Shaping a minibinder for a YdhG-like protein

The target is a YdhG-like domain-containing protein from Bacteroidota. Its binding site spans strands, loops and helices, mixing nonpolar and aromatic side chains with polar and positively charged ones.

Target sequence: MSISDYFLKQDEQRRSLMHAMHELIIKNDPTVTAAIGSMMGKEMIIYNDRGAFKYALAAVKDYMSLHLMPIYVDSKLRIRYMELLPGARFQKGCINFKDETAMPLQIVANLISDCSKIDMVAIREDYLKNKKKK

The starting binder is a helical miniprotein of 71 residues: MTKKEERELQKKIMRKALAKKKEKGGEELPIQEVFDIAMKEGPEAPELMYKAYFILYIMTPEEAEKEIEEL

Computed backbone of the complex, before any changes:
Amino acid sequence: MSISDYFLKQDEQRRSLMHAMHELIIKNDPTVTAAIGSMMGKEMIIYNDRGAFKYALAAVKDYMSLHLMPIYVDSKLRIRYMELLPGARFQKGCINFKDETAMPLQIVANLISDCSKIDMVAIREDYLKNKKKK
Amino acid sequence: MTKKEERELQKKIMRKALAKKKEKGGEELPIQEVFDIAMKEGPEAPELMYKAYFILYIMTPEEAEKEIEEL
């Protein structure tokens, strides 16, 4: 299944929003590679940076979900965007939303741009360097 | 769920994911495999996948095993 096929499976209103979210992710964090993944037999778009998981975008029955490792590892970033996106429901590593009013595209673009500054590969490499000094 | 129950569920998910990583010779697990492990444990368990993925991404299996036991 291609990413384009995944969008075609969505109803018309969700399709437009999912496509806009996808475009914002790849434009504002150009280091990621997008591919369709399957979780418990349900497809979603997975975004990896040099093999490390960074984002996922999914449509489920009652809502859409944007997963972001950066808001999991950086609670200040998560709290800031909870305040800027009050129509969405935040969890530790994801944002659940029903429509475009919950996810103003300029605010989401800013969110992904801020997330792009968080480098999961560098975090791992820094951990490994500090371990050797122990 | 209580904090104690969450901790025990977190440990359970991380132990299962660690076992799977060891079966693969220590290769990093895709997020999809960690999510699948978490989803089998219950409706709140997927929120615990991020820590499991992160710890297993940055640590060796030996370090992760110690981290899980000290959780």
């Amino acid at each position: 299944m291609s990413i384009s096929d995944y969008f075609l499976k969505q109803d018309e209103q969700r399709r437009s929003l999912m496509h806009a979210m996808h475009e914002l992710i790849i434009k504002n964090d150009p280091t990621v590679t997008a591919a369709i993944g399957s979780m418990m037999g349900k497809e979603m778009i997975i975004y990896n940076d040099r093999g490390a998981f960074k984002y996922a975008l999914a449509a489920v029955k009652d809502y859409m979900s944007l997963h972001l490792m950066p808001i999991y590892v950086d609670s200040k970033l998560r709290i800031r965007y909870m305040e800027l996106l009050p129509g969405a429901r935040f969890q530790k590593g994801c944002i659940n939303f029903k429509d475009e009013t919950a996810m103003p595209l300029q605010i989401v673009a800013n969110l992904i741009s801020d997330c792009s500054k968080i480098d999961m590969v560098a975090i791992r490499e820094d951990y490994l360097k500090n371990k050797k000094k122990k | 769920m209580t904090k104690k129950e969450e901790r025990e569920l977190q440990k359970k998910i991380m132990r299962k994911a660690l076992a799977k990583k060891k079966e693969k010779g220590g290769e990093e697990l895709p997020i999809q495999e960690v999510f699948d492990i978490a989803m089998k444990e219950g409706p709140e368990a997927p929120e615990l996948m991020y820590k499991a993925y992160f710890i297993l991404y940055i640590m060796t299996p030996e370090e992760a095993e110690k981290e899980i036991e000290e959780l």

Nothing here was measured in a lab: the structures and all effects on binding are computed predictions. Each mutant is made from, and compared with, the best design so far, which we call the baseline.

Y50M replaces Tyr50 in the binder's third helix. This tyrosine hydrogen-bonds to the target's His67 and Gly93 backbone, and rests against Met69, Tyr72 and Gly93. How does the mutation affect the modelled bound state?

Result: It is greatly destabilised, and the binder cannot be placed reliably. Methionine has neither the ring nor the hydroxyl, and this partly polar patch probably calls for one or both.

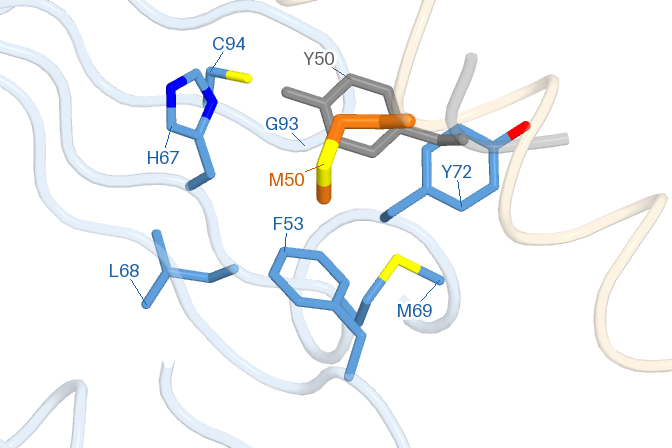
Y50M, with the old side chain in gray, the new one in orange, and target residues including His67, Tyr72 and Gly93 in blue. In every panel, a dashed line is a polar contact in that particular model; the text follows the consensus of the predictions, so the two can differ.

Further along that helix, Tyr57 lies against the target's Ala52 and Arg124, with a backbone hydrogen bond to the arginine. Does Y57K give the target a stronger predicted partner?

Result: No, a much weaker one, with no dependable binding geometry. Trading a flat ring for a positive charge beside an arginine likely costs packing and adds repulsion.

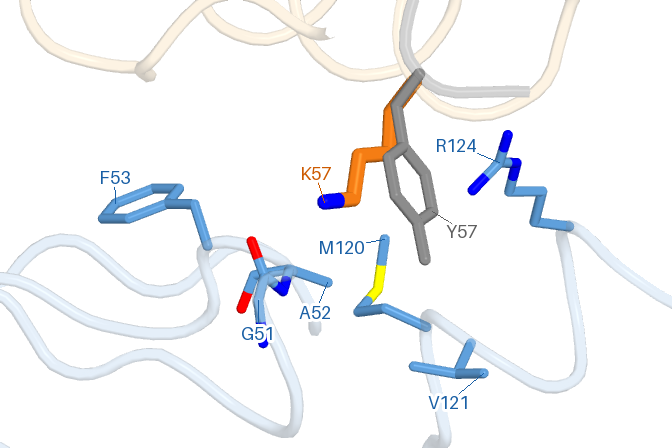
Y57K overlaid on the baseline pose, near target Ala52, Met120 and Arg124.

The binder's Met59, in the loop after the third helix, touches target Tyr127. Is M59L expected to enhance or reduce affinity?

Result: It is expected to reduce it sharply. No trustworthy complex emerges, so contacts cannot explain the loss. Both residues are nonpolar, but branched leucine may fit less easily than flexible methionine.

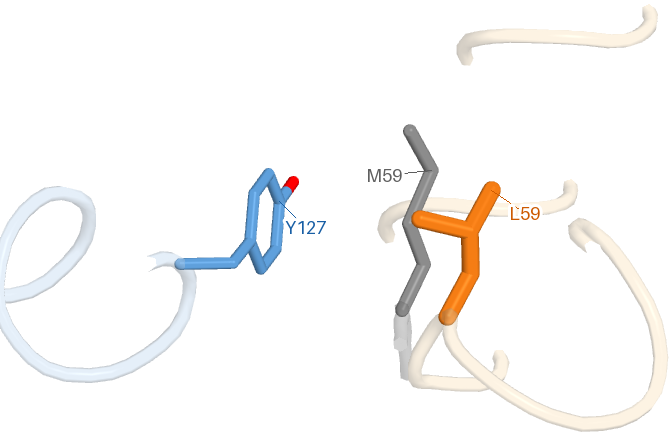
M59L overlaid on the baseline pose, beside target Tyr127.

Y57G removes the binder ring that meets target Ala52 and Arg124. Is this mutant predicted to bind worse than the baseline?

Result: Yes, far worse. Gly57 only grazes Arg124. Elsewhere, binder Phe54, Ile58 and Glu67 pick up target Arg124, Leu128 and Tyr127 respectively, while binder Tyr53 loses target Met69 and Ile58 loses Tyr127. The new contacts apparently cannot replace the ring, and glycine may also loosen the helix.

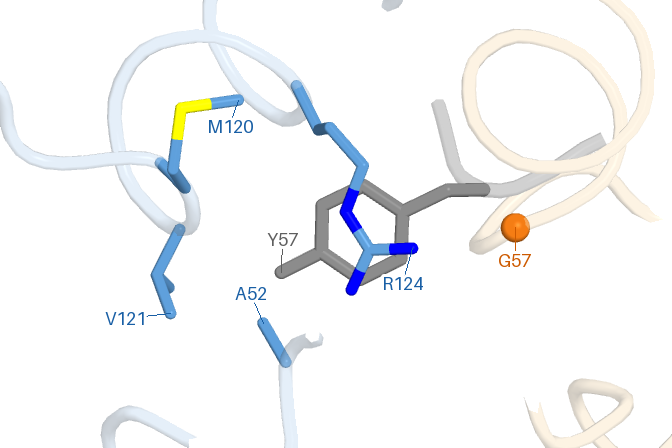
Y57G with target Ala52, Met120, Val121 and Arg124.

Y57D puts an acid in place of the same tyrosine, next to target Ala52 and Arg124. What happens to the computed bound state?

Result: It is strongly destabilised, leaving the binder's position uncertain. Aspartate could in principle pair with arginine, but it is probably too short and polar for the nonpolar surface the ring covers.

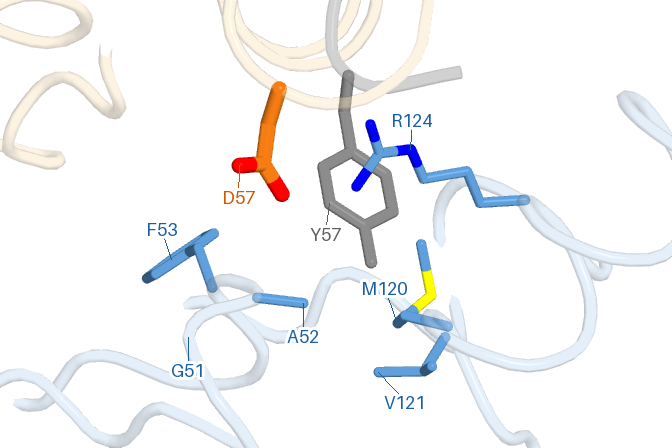
Y57D superimposed on the baseline pose, near target Ala52 and Arg124.

E28P+Y57F changes the binder's loop residue Glu28, which forms a salt bridge with target Arg124, and takes the hydroxyl off Tyr57, beside Ala52 and Arg124. Does the pair make a stronger partner in the prediction?

Result: Yes, a stronger one, and it becomes the baseline. Pro28 only brushes Arg124. Phe57 keeps the tyrosine's contacts and adds target Met120. A less polar ring may suit that patch, and proline may stiffen the loop, but this comparison cannot divide the credit.

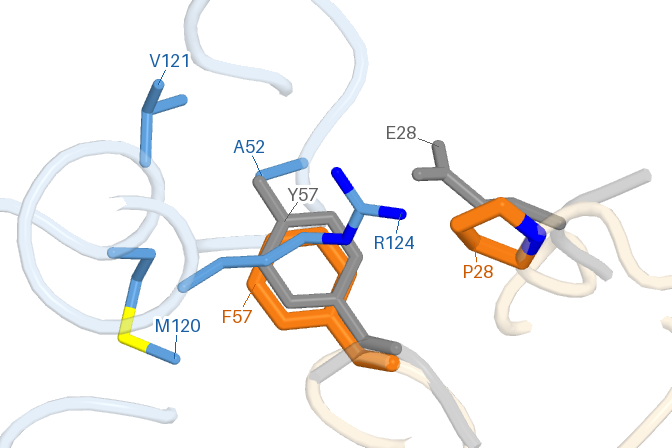
E28P+Y57F with target Ala52, Met120, Val121 and Arg124.

Y50T+E63I alters binder Tyr50, with its hydrogen bonds to target His67 and Gly93, and Glu63 in the fourth helix, which leans on target Tyr127 and Lys131. Should we expect affinity to rise or fall?

Result: It is expected to fall steeply, and no reliable pose is found. Threonine is probably too short to do the tyrosine's job, although either mutation could be responsible.

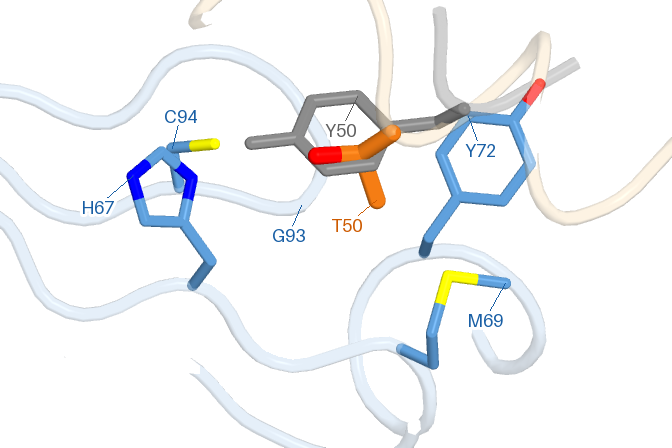
The Y50T mutation with target His67, Met69, Tyr72 and Gly93.

Ile31, in the binder's second helix, nestles against target Met39, Ile46 and Phe53. Is I31E a worse binder than the baseline in the model?

Result: Yes, much worse, with no clear placement on the target. Burying a carboxylate among these oily side chains would likely strip away its water without offering it a partner.

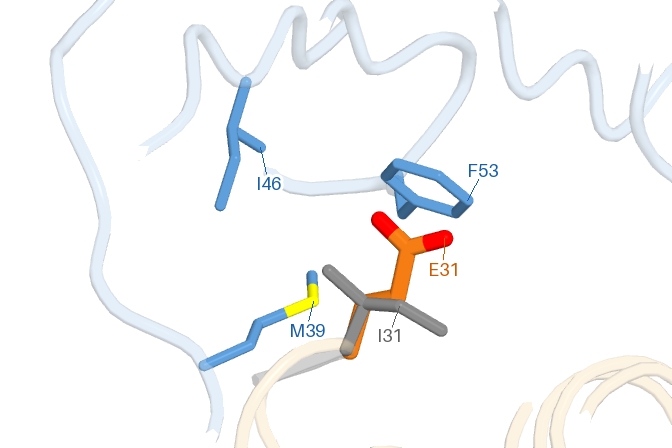
I31E overlaid on the baseline pose, with target Met39, Ile46 and Phe53.

I31V shortens the same isoleucine by one carbon where it meets target Met39, Ile46 and Phe53. How does the predicted bound state respond?

Result: It is stabilised, and I31V joins the baseline. Val31 keeps Met39 and Phe53 but gives up Ile46. Binder Phe35 gains target Met40 and Phe53, and binder Met49 also reaches Met40, while Asp36 stops packing there. A smaller nonpolar residue may let its neighbours settle closer.

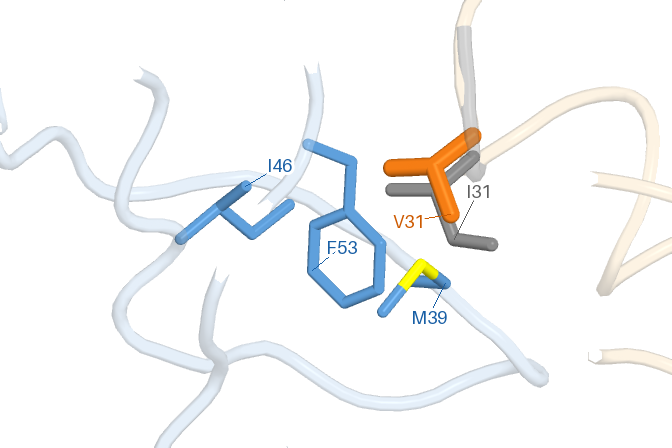
I31V with target Met39, Ile46 and Phe53.

Q32G+F57K replaces the binder's second-helix Gln32, which touches target Met39 and Ile46, and Phe57, which covers target Ala52, Met120 and Arg124. Is the target predicted to gain a stronger partner?

Result: No, a far weaker one whose pose is unresolved. Lysine at 57 fared badly on its own and could account for this, so the effect of Gly32 remains unknown.

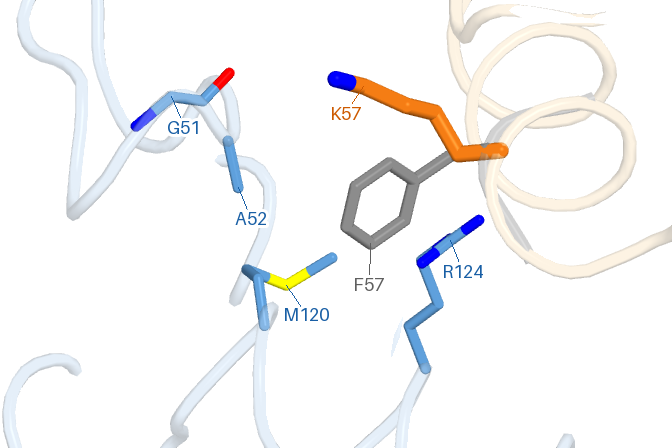
The F57K mutation laid onto the baseline pose, near target Ala52, Met120 and Arg124.

Glu47, early in the binder's third helix, contacts target Gln91 and hydrogen-bonds to the Lys92 backbone. Is E47L expected to be affinity-enhancing or affinity-reducing?

Result: It is expected to be neither, so Glu47 stays. Leu47 lies against both target residues without the hydrogen bond. Binder Glu6 gains a salt bridge to Lys92, binder Lys40 meets target Met40, and Val31 trades target Met39 for Ile46. Binder Phe35 loses Met40 and Phe53. These gains and losses plausibly cancel.

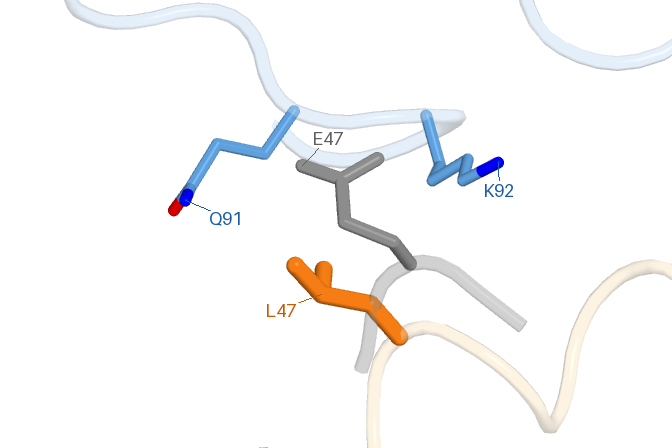
E47L with target Gln91 and Lys92.

Ile58 ends the binder's third helix, touching target Arg124 and Tyr127. Does I58F have worse computed binding than the baseline?

Result: Yes, far worse. Phe58 keeps Arg124 but loses Tyr127. Across the interface, binder Phe35 parts from target Met40 and Phe53, and binder Met49 from Met40. The bulkier ring may disturb how the whole binder sits.

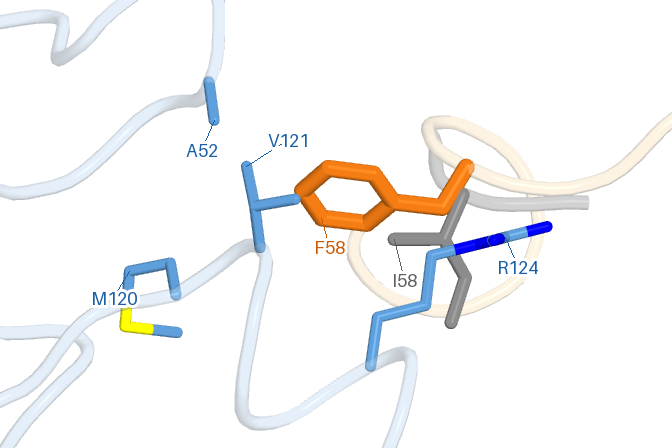
I58F, with the earlier binder laid onto the new pose, near target Met120 and Arg124.

P28E returns glutamate to the binder loop where Pro28 lightly touches target Arg124. What does that do to the modelled bound state?

Result: It is greatly destabilised. The binder shifts, and Glu28 just skims target Gly51 without recovering its salt bridge. This isolates proline's value in the current baseline, which likely comes from shaping the loop, given how little it touches.

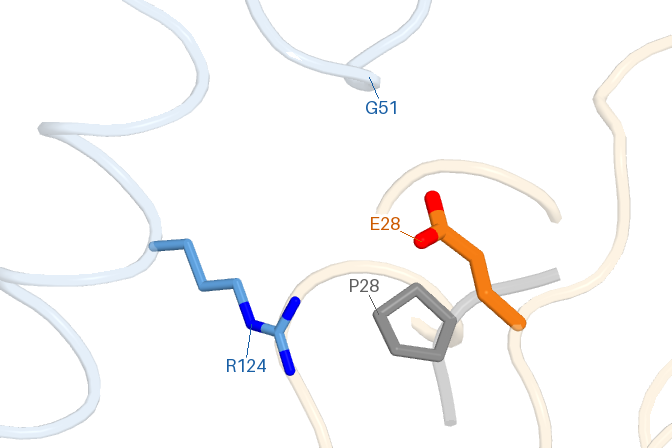
P28E with target Gly51 and Arg124.

F57M+I58D changes binder neighbours: Phe57 sits on target Ala52, Met120 and Arg124, and Ile58 on Arg124 and Tyr127. Does the model see a stronger partner here?

Result: No, a much weaker one that it cannot position with confidence. Losing the ring and putting a charge at a packing position could both hurt, and their effects cannot be separated.

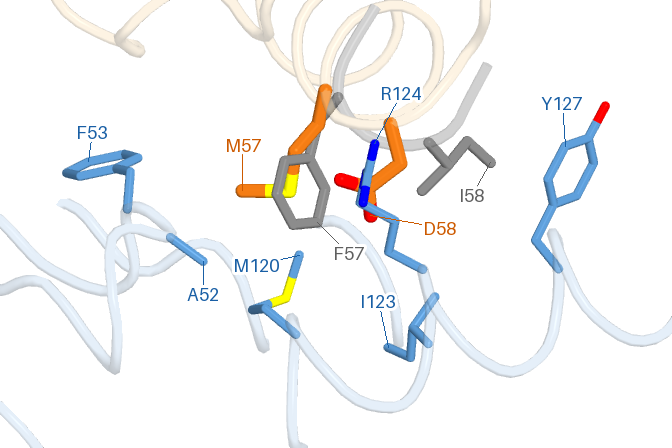
F57M+I58D overlaid on the baseline pose, near target Ala52, Met120, Arg124 and Tyr127.

M59Q puts an amide on the binder loop where Met59 meets target Tyr127. Is it expected to raise or lower affinity?

Result: It is expected to lower it. Gln59 still rests on Tyr127 and adds a hydrogen bond to it, but binder Glu47 loses target Gln91 and Lys92, and binder Lys51 loses target Tyr72. Taken with M59L, this suggests a preference for a side chain that is both unbranched and nonpolar.

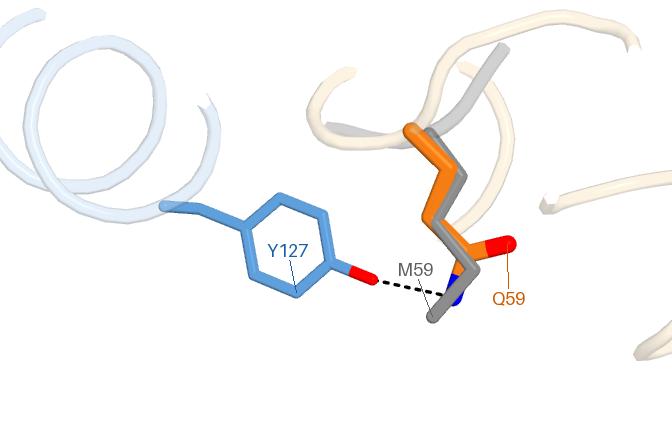
M59Q beside target Tyr127.

Lys51, in the binder's third helix, lies along target Tyr72. Is K51N predicted to be worse at binding?

Result: Yes, by a wide margin, and no dependable complex is obtained. Asparagine has less reach and is less suited to helices. Either may matter, since the Tyr72 contact alone hardly explains so large a loss.

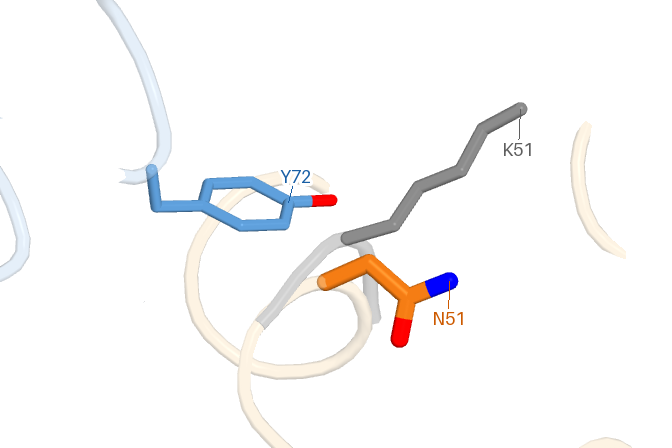
K51N beside target Tyr72.

The binder's Tyr53, midway along the third helix, hydrogen-bonds to the backbone of target Phe53 and presses against that residue and Met69. How would Y53W affect the predicted bound state?

Result: It is severely destabilised, with no well-defined pose. Tryptophan is aromatic too, but it lacks the hydroxyl and its larger ring system may not fit.

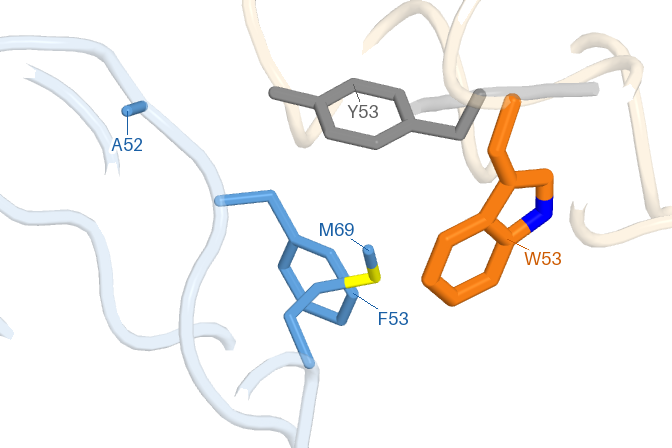
Y53W superimposed on the baseline pose, with target Ala52, Phe53 and Met69.

In this baseline, binder Glu63 rests against target Tyr127 and Lys131, hydrogen-bonding to the former and forming a salt bridge with the latter. Does E63Y offer a stronger predicted partner?

Result: No, a far weaker one. Tyr63 touches Lys131 and hydrogen-bonds to its backbone, but the salt bridge and the Tyr127 contacts disappear. Binder Lys51 also leaves target Tyr72. An acid seems better matched to this polar, positively charged spot.

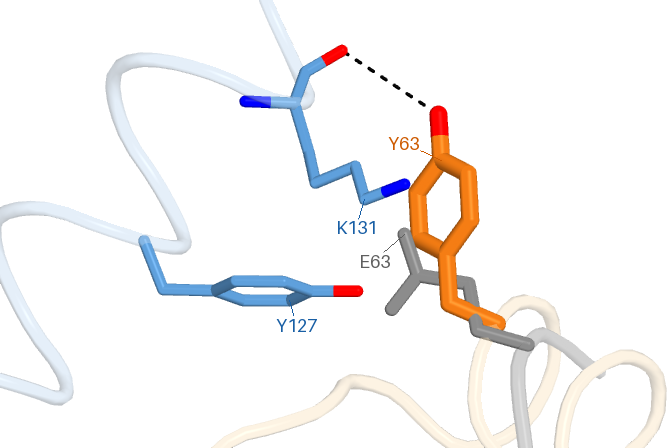
E63Y with target Tyr127 and Lys131.

Pro46, near the start of the binder's third helix, makes no consistent contact with the target. Is P46F expected to enhance or reduce affinity?

Result: It is expected to enhance it, and the mutant becomes the baseline. Phe46 reaches target Met40, His67, Gln91 and Cys94, although binder Lys51 loses target Tyr72. The ring probably fills unused space between the target's loops and strands.

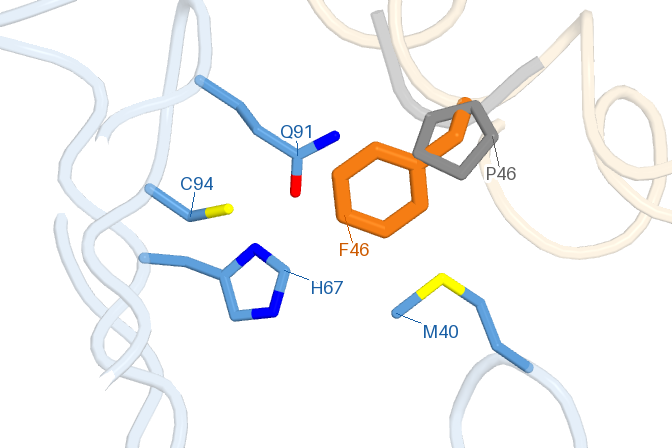
P46F with target Met40, His67, Gln91 and Cys94.

The best design overall carries E28P+I31V+P46F+Y57F. It is predicted to bind far better than the start, and its interface is modelled with confidence.

Final sequence: MTKKEERELQKKIMRKALAKKKEKGGEPLPVQEVFDIAMKEGPEAFELMYKAYFILFIMTPEEAEKEIEEL

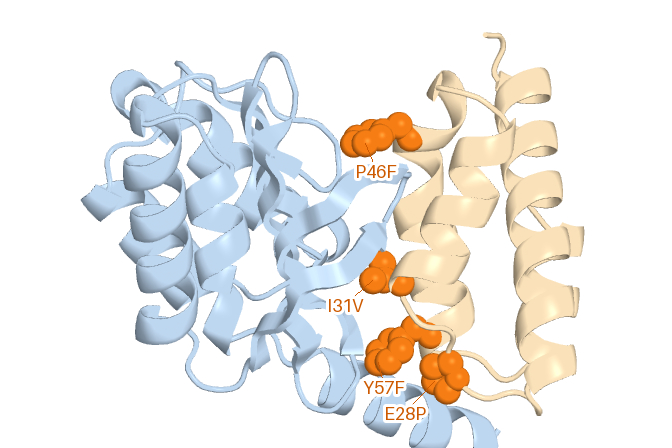
The final complex, with the target in pale blue, the binder in pale orange, and side chains that differ from the start as orange spheres.

The predictions favor a binder that presents an aromatic face along its third helix. Phe46 fits near target Met40 and His67, while Tyr50 and Tyr53 combine packing with hydrogen bonds to target His67 and the Phe53 backbone. Binder Phe54, never mutated here, covers target Met69, Tyr72, Val73, Met120 and Ile123. Phe57 completes the face against target Ala52, Met120 and Arg124.

Around that face, the favored binder residues are a compact valine at 31, which joins Phe35 against target Met39 and Phe53, and a proline in the loop at 28. Ile58, Met59 and the acidic Glu63 gather around target Tyr127. Lysine is preferred to asparagine at binder position 51, whereas position 47 accepts glutamate or leucine about equally.

The predictions argue against charges at binder positions 31 and 57, against removing the rings at 50 and 57, and against bulkier side chains at 53 and 58. Added bulk pays off at 46, where the old residue had no steady contact. Where a side chain already meets the target, even a swap as mild as M59L can carry a large predicted cost.